The binder covers a surface formed by the N-terminal helix and neighboring loops of its target, a DegT/DnrJ/EryC1/StrS family aminotransferase from Campylobacter sp. RM10537. All structures here, and every gain, loss or neutral effect, are computed rather than measured.

The target sequence, possibly one domain of the protein: MNPYVEKRLNQLDYICKKRQENMQIYQKFLQHKFILHPEPNLKSIAWRYTFRYLGDREKLLERLRKVGIDCSSWYLPSHLIFEGKNQKNSEILSKELINLWCDEKMSKEQIKDNINIILSLL

The starting design, a 70-residue minibinder: MSRRERRLEFVMQAATEAWADDEDFDPEDVREFAELLMKRYSNEQLFNLAMMMGDDPEEHPEEYQNVFFN

Co-folded model of the target and the binder:
Amino acid sequence: MNPYVEKRLNQLDYICKKRQENMQIYQKFLQHKFILHPEPNLKSIAWRYTFRYLGDREKLLERLRKVGIDCSSWYLPSHLIFEGKNQKNSEILSKELINLWCDEKMSKEQIKDNINIILSLL
Amino acid sequence: MSRRERRLEFVMQAATEAWADDEDFDPEDVREFAELLMKRYSNEQLFNLAMMMGDDPEEHPEEYQNVFFN
């Protein structure tokens, strides 16, 4: 294998592993009656951590942004994460999804701090 | 263009953006890398990898979804 390509593959493997760890922290500790987590998948690659919020999604997004927590409300392959592949699931999920950043640079403590803040705003 | 070629092109573009400042940048190295990713990962995984590697992917997420899922 080309050594330059091998170096990039190794860097990518590290990034994916770190992001998976951050995703698992959100999955384990961001617990609330209005929060539904996707099924755990050790093979998933975590660009963003996505969950469903059953409360007022737009109000929570506004509150999160006000306190400086990066978030968004779209994630187009969500139906692949939450069991369903049919159109109706996609329409429902588009109204409930919240995405959080889980970049490899974020420490475990930063993720846990975000979780505490999010839980305080529900 | 076939679906595979379209996907490969998006993965190559994202990797090019990630590598753009390397002095020894070579398009064939990017293609070799992207071909290996295409063999290793599912379309869902490739979508997320492209989003991770690319510049400012939040502006164009629907284009990436169309490439990898349609």
């Amino acid at each position: 294998m080309n050594p330059y390509v091998e170096k990039r593959l190794n860097q990518l493997d590290y990034i994916c592993k770190k992001r998976q760890e951050n995703m698992q922290i959100y999955q384990k500790f961001l617990q609330h009656k209005f929060i539904l987590h996707p099924e755990p998948n050790l093979k998933s690659i975590a660009w963003r951590y996505t969950f469903r919020y059953l409360g007022d999604r737009e109000k929570l997004l506004e509150r999160l942004r006000k306190v400086g927590i990066d978030c968004s409300s779209w994630y187009l392959p969500s139906h692949l994460i939450f069991e369903g592949k049919n159109q109706k699931n996609s329409e429902i999920l588009s109204k409930e999804l919240i995405n959080l950043w889980c970049d490899e640079k974020m420490s475990k403590e930063q993720i846990k701090d975000n979780i505490n803040i999010i839980l305080s705003l529900l | 263009m076939s679906r595979r070629e379209r996907r490969l092109e998006f993965v190559m573009q994202a990797a090019t953006e990630a590598w753009a400042d390397d002095e020894d940048f070579d398009p064939e190295d990017v293609r070799e890398f992207a071909e290996l990713l295409m063999k290793r990962y599912s379309n869902e995984q490739l979508f997320n990898l492209a989003m991770m590697m690319g510049d400012d992917p939040e502006e164009h997420p629907e284009e990436y979804q169309n490439v990898f899922f349609n």

Binder helix 2 lies against target Val5, Leu9 and Leu12, helix 3 covers target Ile45 and Trp47, and helix 4 reaches target Arg48, Trp74 and Pro77. Each variant mutates the template, meaning the best binder so far, which is initially the starting design.

Phe25 to Met is predicted to be tolerated. Neither side chain at this loop position holds a steady contact with the target. Elsewhere, binder Phe47 gains contact with target Trp74, and binder Arg40 loses its salt bridge to target Asp13. A tie leaves the template unchanged.

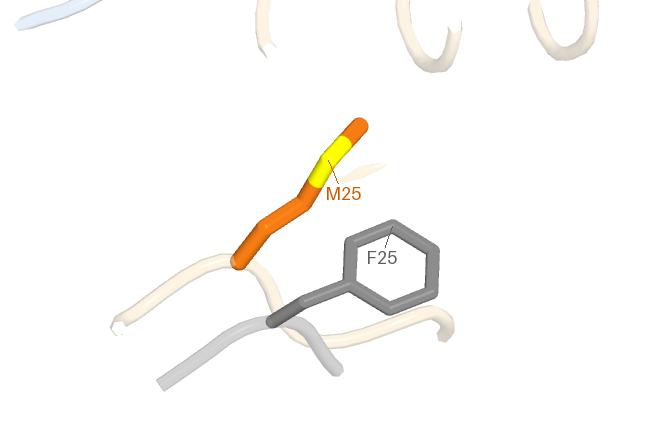
Phe25 to Met, with the old side chain gray and the new one orange; target residues, blue in close-ups, are too distant to appear. Each close-up shows one of several predicted models, with close polar atoms joined by dashes; only those that persist from model to model count as bonds in the text.

Glu58 to Asp ranks level with the template. The shorter side chain on helix 4 keeps the salt bridge to target Arg48, suggesting that charge matters more here than reach.

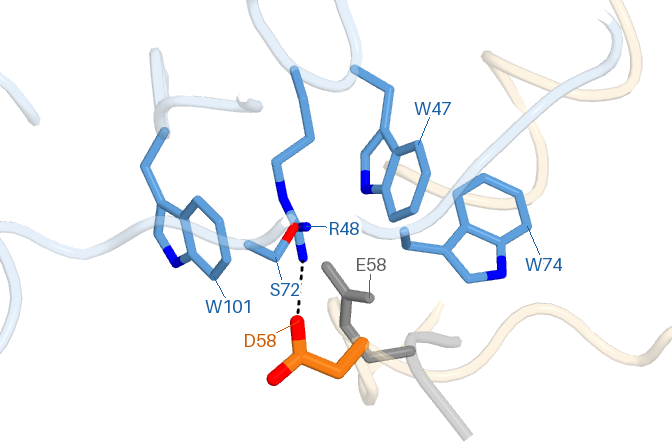
Glu58 to Asp beside target Trp47, Arg48 and Trp74.

Ala15 to Met with Glu58 to Arg is predicted to be severely damaging. Position 15, on helix 1, has no steady target contact before or after. Arg58 gives up the salt bridge to target Arg48 and only grazes target Trp74. Reversing the charge near an arginine is the likelier cause, though Met15 could also disturb the binder's fold.

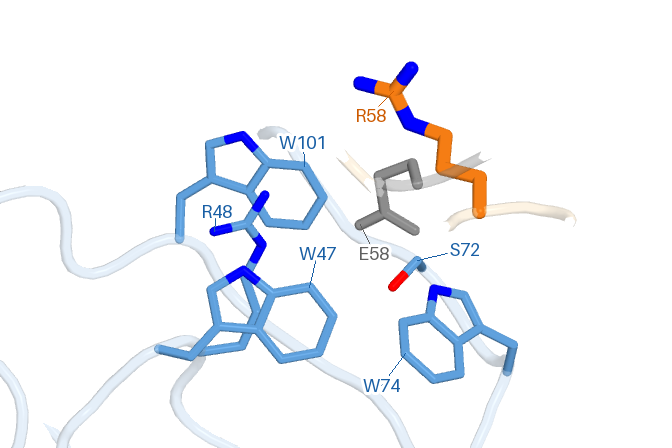
Glu58 to Arg near target Trp47, Arg48 and Trp74.

Glu32 to Gln is computed to be neutral. The glutamate on helix 2 rests against target Val5, whereas the amide only brushes target Asn2 and Val5. Neither the charge nor the closer packing appears essential.

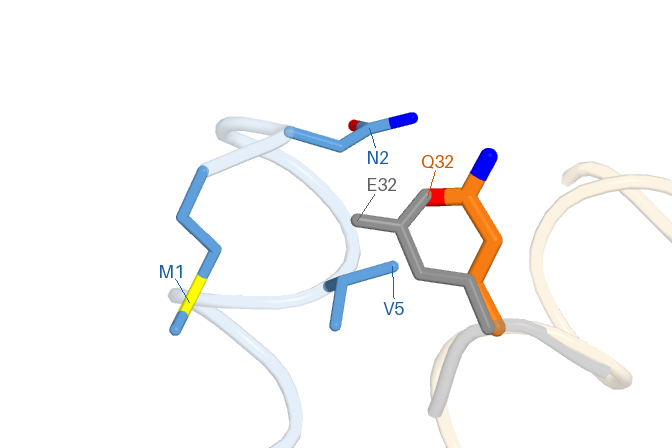
Glu32 to Gln with target Met1, Asn2 and Val5.

Asp22 to Tyr leaves the ranking about the same. Both loop residues make only glancing contact with target Arg8, so the ring seems to find no useful stacking, and there is no salt bridge to lose.

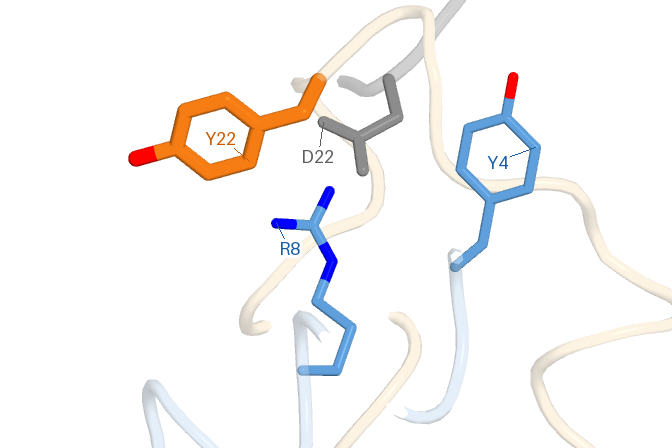
Asp22 to Tyr near target Tyr4 and Arg8.

Trp19 to Phe together with Asp29 to Tyr is predicted to be tolerated. On helix 1, Phe19 keeps an aromatic face against target Arg8 and also meets target Gln11. On helix 2, Tyr29 trades a hydrogen bond to target Asn2 for packing and stays against target Tyr4. The exchanges may roughly balance.

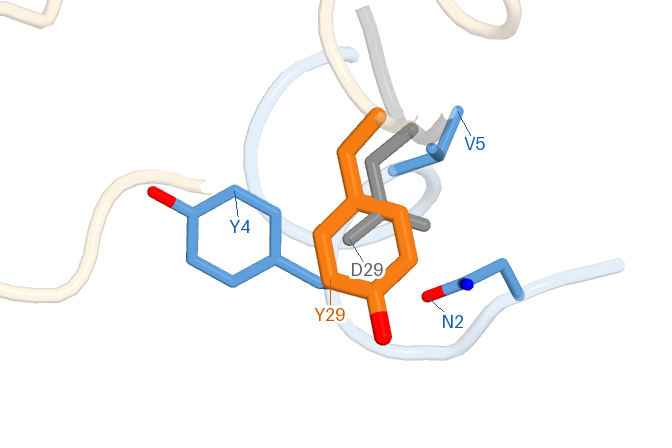
Asp29 to Tyr beside target Asn2, Tyr4 and Val5.

Phe33 to Ala with Leu49 to Val ranks lower. From helix 2, Phe33 spans target Val5, Arg8 and Leu9, while alanine reaches only Val5. Val49, on helix 3, retains the leucine's contacts with target Leu12 and Ile45. New contacts from neighboring binder residues do not compensate. Losing the ring from this largely nonpolar patch probably explains the drop, although neither mutation is tested alone.

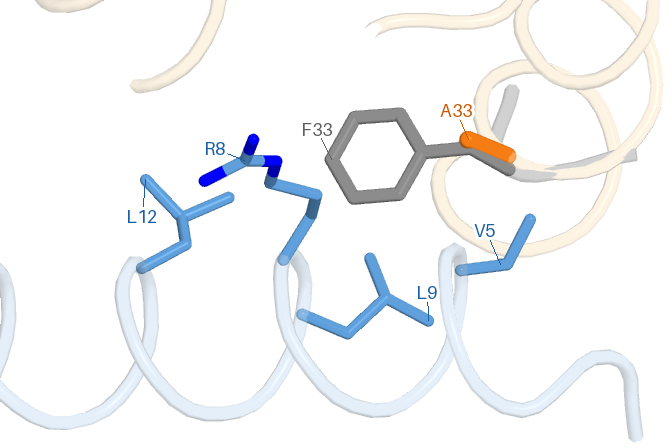
Phe33 to Ala facing target Val5, Arg8, Leu9 and Leu12.

Leu36 to Phe combined with Met52 to Gln is computed to be unfavorable. Phe36, on helix 2, firms up marginal contacts with target Met1, Val5 and Leu9. On helix 3, Met52 lies against target Ile15, Cys16, Arg19 and Trp47; glutamine keeps only Arg19 and adds a hydrogen bond to the backbone of target Ala46. Polar links to target Asp13 and Lys43 also disappear. An amide may suit this hydrophobic site poorly, but Phe36 could share the blame.

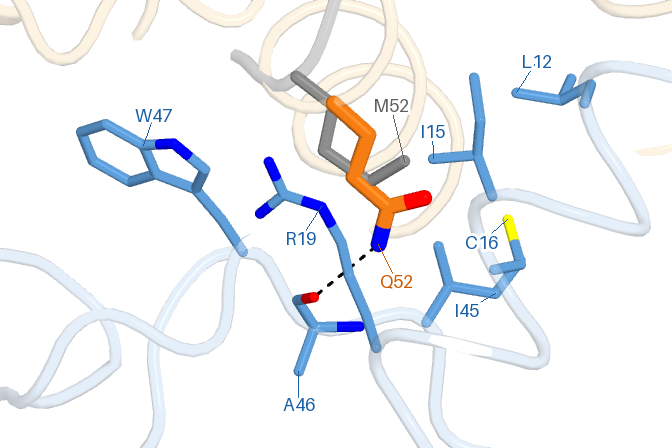
Met52 to Gln among target Ile15, Cys16, Arg19, Ala46 and Trp47.

Leu36 to Gln with Pro61 to Ala ranks alongside the template. Position 36 remains at the fringe of target Val5 and Leu9, and Ala61 on helix 4 meets target Trp74 as proline does. Binder Arg40 loses its bridge to target Asp13 and binder Asn48 leaves target Trp47, so neither contact seems indispensable.

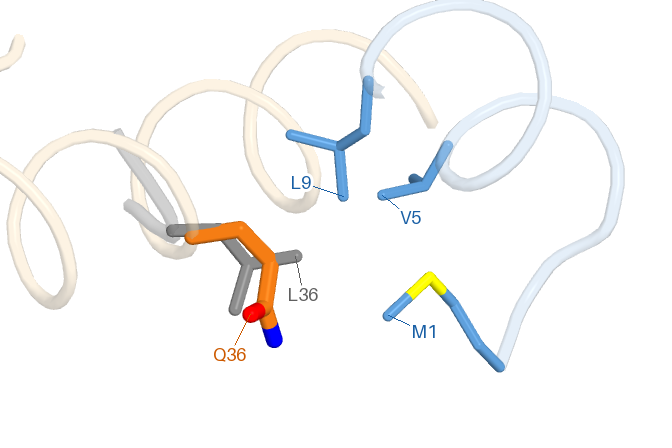
Leu36 to Gln near target Met1, Val5 and Leu9.

Phe47 to Tyr is predicted to be tolerated. This helix 3 ring goes from skimming target Tyr75 to resting on target Leu76. The added hydroxyl finds no hydrogen bond with the target, which may be why it brings no gain.

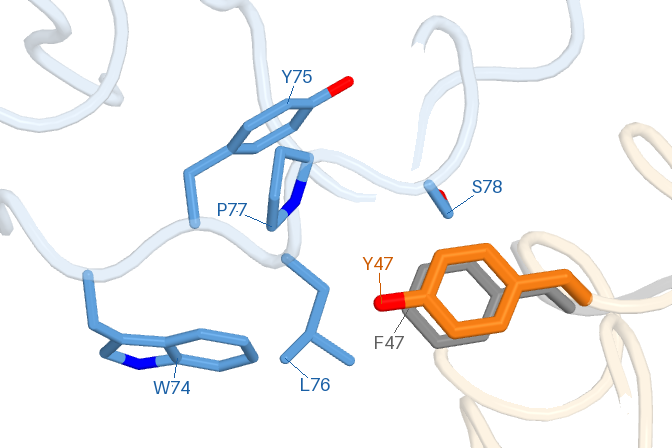
Phe47 to Tyr beside target Trp74, Tyr75, Leu76 and Pro77.

Tyr41 to Asn is predicted to be damaging. The loop tyrosine leans on target Ile45, which asparagine scarcely reaches. Binder Arg40 also loses its salt bridge, and binder Gln45 its hydrogen bond to the backbone of target Lys43. The ring plausibly both covers the isoleucine and steadies its own neighbors.

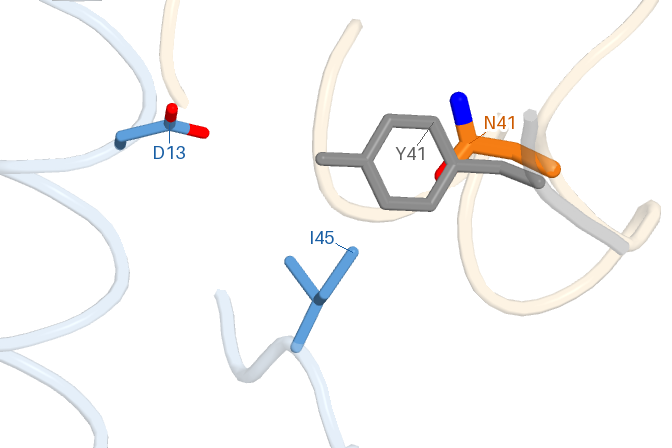
Tyr41 to Asn with target Asp13 and Ile45.

Asp24 to Pro with Leu37 to Phe ranks far lower. In the template, loop residue Asp24 contacts target Tyr4, and Leu37 on helix 2 contacts target Leu12. The variant cannot be placed reliably on the target, so there are no new contacts to interpret. Proline might strain the loop, or phenylalanine might crowd the interface.

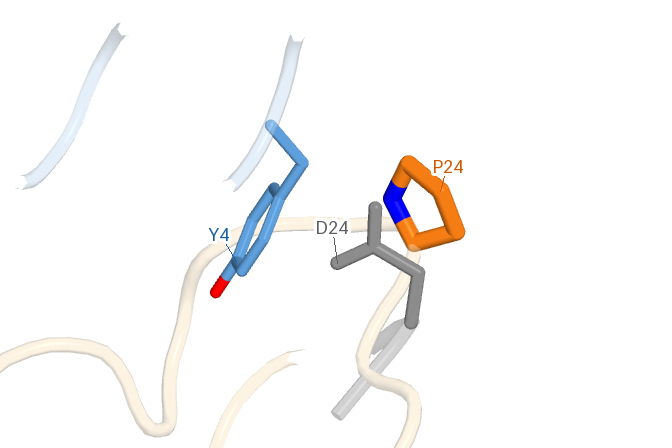
Asp24 to Pro with target Tyr4.

Met51 to Thr is computed to be unfavorable. Both residues touch target Trp47, but binder Asn48 loses its contact with that ring, while new contacts form elsewhere with target Lys7 and Trp74. These shifts do not clearly explain the result. A short, beta-branched threonine may cover the indole less well or weaken helix 3.

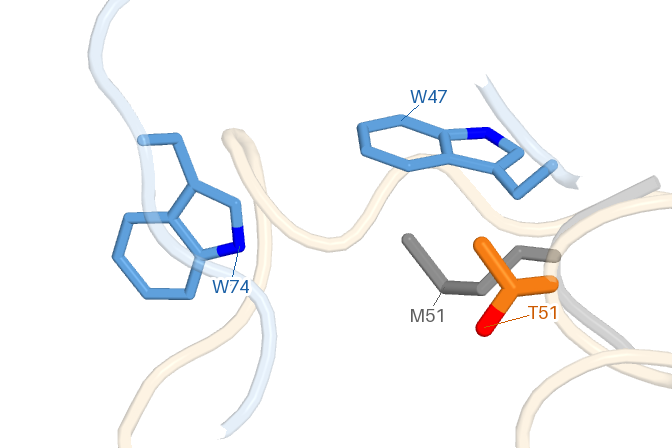
Met51 to Thr beside target Trp47 and Trp74.

Asn48 to Gln is computed to be neutral. The longer amide on helix 3 keeps target Ile45, leaves target Trp47, and forms hydrogen bonds to the target's Ile45 backbone and Tyr75. Those bonds may merely repay the lost packing and the cost of shedding water.

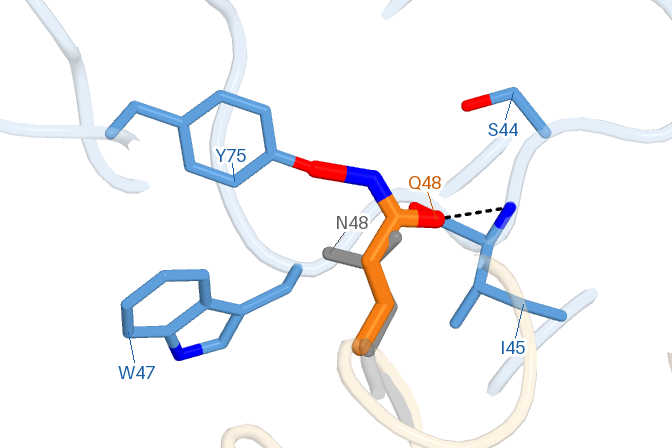
Asn48 to Gln among target Ile45, Trp47 and Tyr75.

Ala18 to Val ranks about the same as the template, which is still the starting design. Neither residue at this helix 1 position steadily engages the target, and the extra bulk appears to be accommodated.

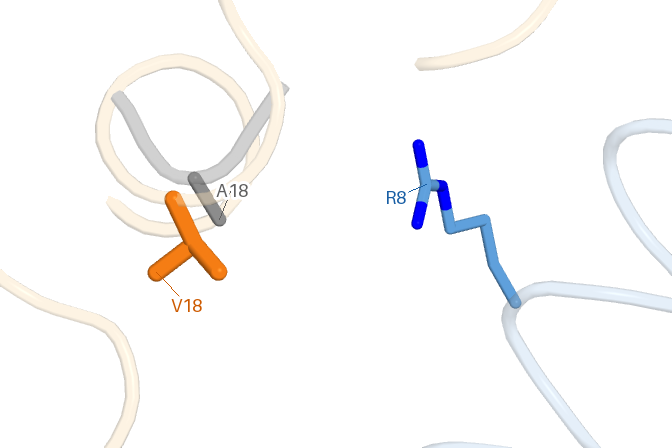
Ala18 to Val near target Arg8.

Met52 to Glu with Glu58 to Arg is computed to be strongly unfavorable. Glu52 forms a salt bridge with target Arg19, but gives up target Ile15, Cys16 and Trp47 and sits near the like charge of target Glu104. Arg58 loses the bridge to target Arg48 and finds no steady partner. Both mutations could contribute, and the large drop in both Arg58 variants strengthens the suspicion against that charge reversal.

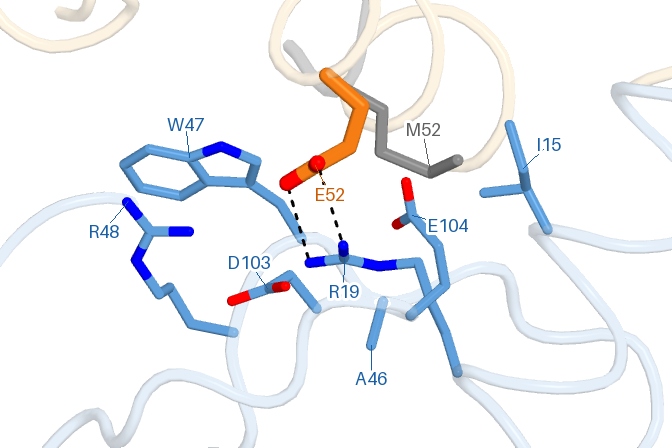
Met52 to Glu among target Ile15, Arg19, Trp47 and Glu104.

Met52 to Trp ranks lower. The indole keeps target Ile15, Arg19 and Trp47 and exchanges target Cys16 for Leu12, while binder Asn48 slips off target Trp47. Since the side chain remains hydrophobic, its bulk or rigid shape is the probable difficulty.

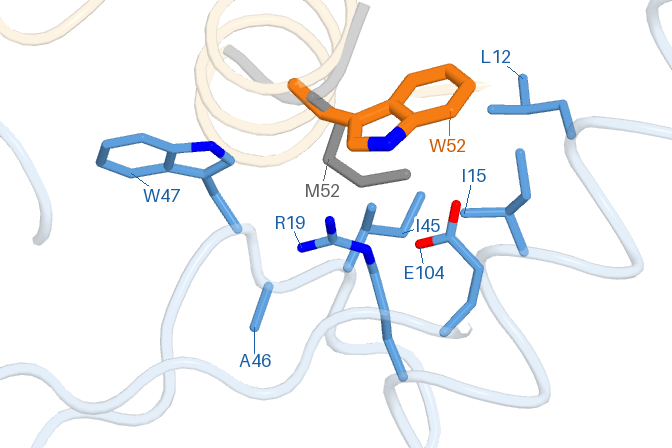
Met52 to Trp among target Leu12, Ile15, Arg19 and Trp47.

Met52 to Ile with Pro61 to Lys is predicted to be advantageous. Ile52 keeps target Arg19 and Trp47 but no longer reaches Ile15 or Cys16. Lys61 preserves the contact with target Trp74, which binder Phe47 and Gln65 now join. A compact hydrophobe may seat helix 3 better, or replacing proline may relax helix 4 and lay a longer side chain along the indole. The two effects cannot be separated, and both mutations enter the template.

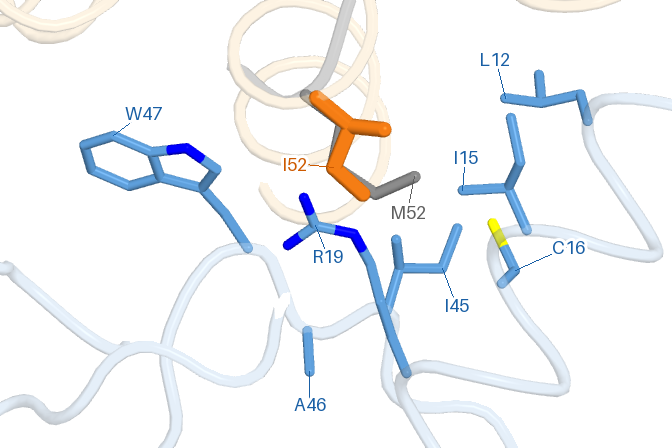
Met52 to Ile among target Ile15, Cys16, Arg19 and Trp47.

Asp24 to Arg ranks higher than this new template and is kept. The aspartate rests on target Tyr4, whereas arginine only brushes target Tyr4 and Arg8, so its own contacts do not explain the gain. Binder Phe25 now meets target Arg8 and binder Phe47 meets target Pro77, while binder Gln65 leaves target Trp74. The benefit may be indirect, through a rearranged loop.

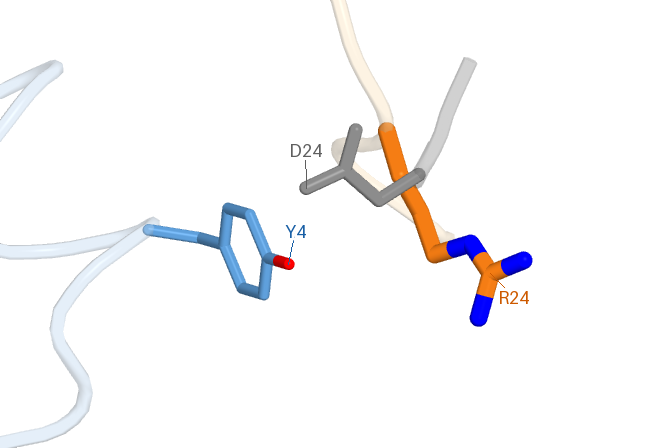
Asp24 to Arg near target Tyr4.

The best design overall carries Asp24 to Arg, Met52 to Ile and Pro61 to Lys. It ranks higher than the start, and its interface is predicted with confidence.

Its sequence: MSRRERRLEFVMQAATEAWADDERFDPEDVREFAELLMKRYSNEQLFNLAMIMGDDPEEHKEEYQNVFFN

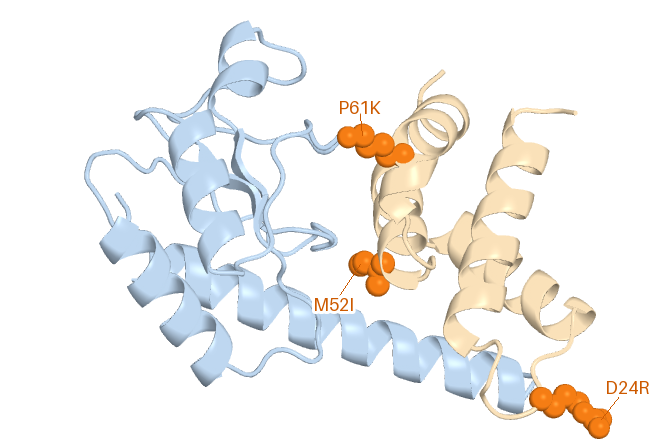
The final complex, with the target pale blue, the binder pale orange and the side chains that differ from the start as orange spheres.

The predictions favor a binder that covers this target's nonpolar patches with well-sized hydrophobic side chains. Along the target helix, that means aromatic rings at binder positions 19 and 33 against target Arg8 and its neighbors, with binder Leu37 and Leu49 on target Leu12. Over the target loops, it means keeping binder Met51 on target Trp47 and a medium-sized hydrophobe at position 52, with isoleucine ranking best when accompanied by Lys61 on target Trp74. Binder Tyr41 is preferred to asparagine, although its contact with target Ile45 is not evident in the final model.

Among charged residues, the predictions favor Glu or Asp at binder position 58 to pair with target Arg48, and Arg over Asp at loop position 24. Binder positions 18, 22, 25, 32, 47 and 48 accept the single mutations tried on the starting design, though Phe25 and Phe47 engage the target more in the final one. The changes to avoid are Asn41, Thr51 and Trp52 and, on evidence from paired mutations only, Arg58, Ala33, a polar residue at 52, and Pro24 with Phe37. An added hydrogen bond or salt bridge is not predicted to improve these designs when it comes at the expense of hydrophobic cover.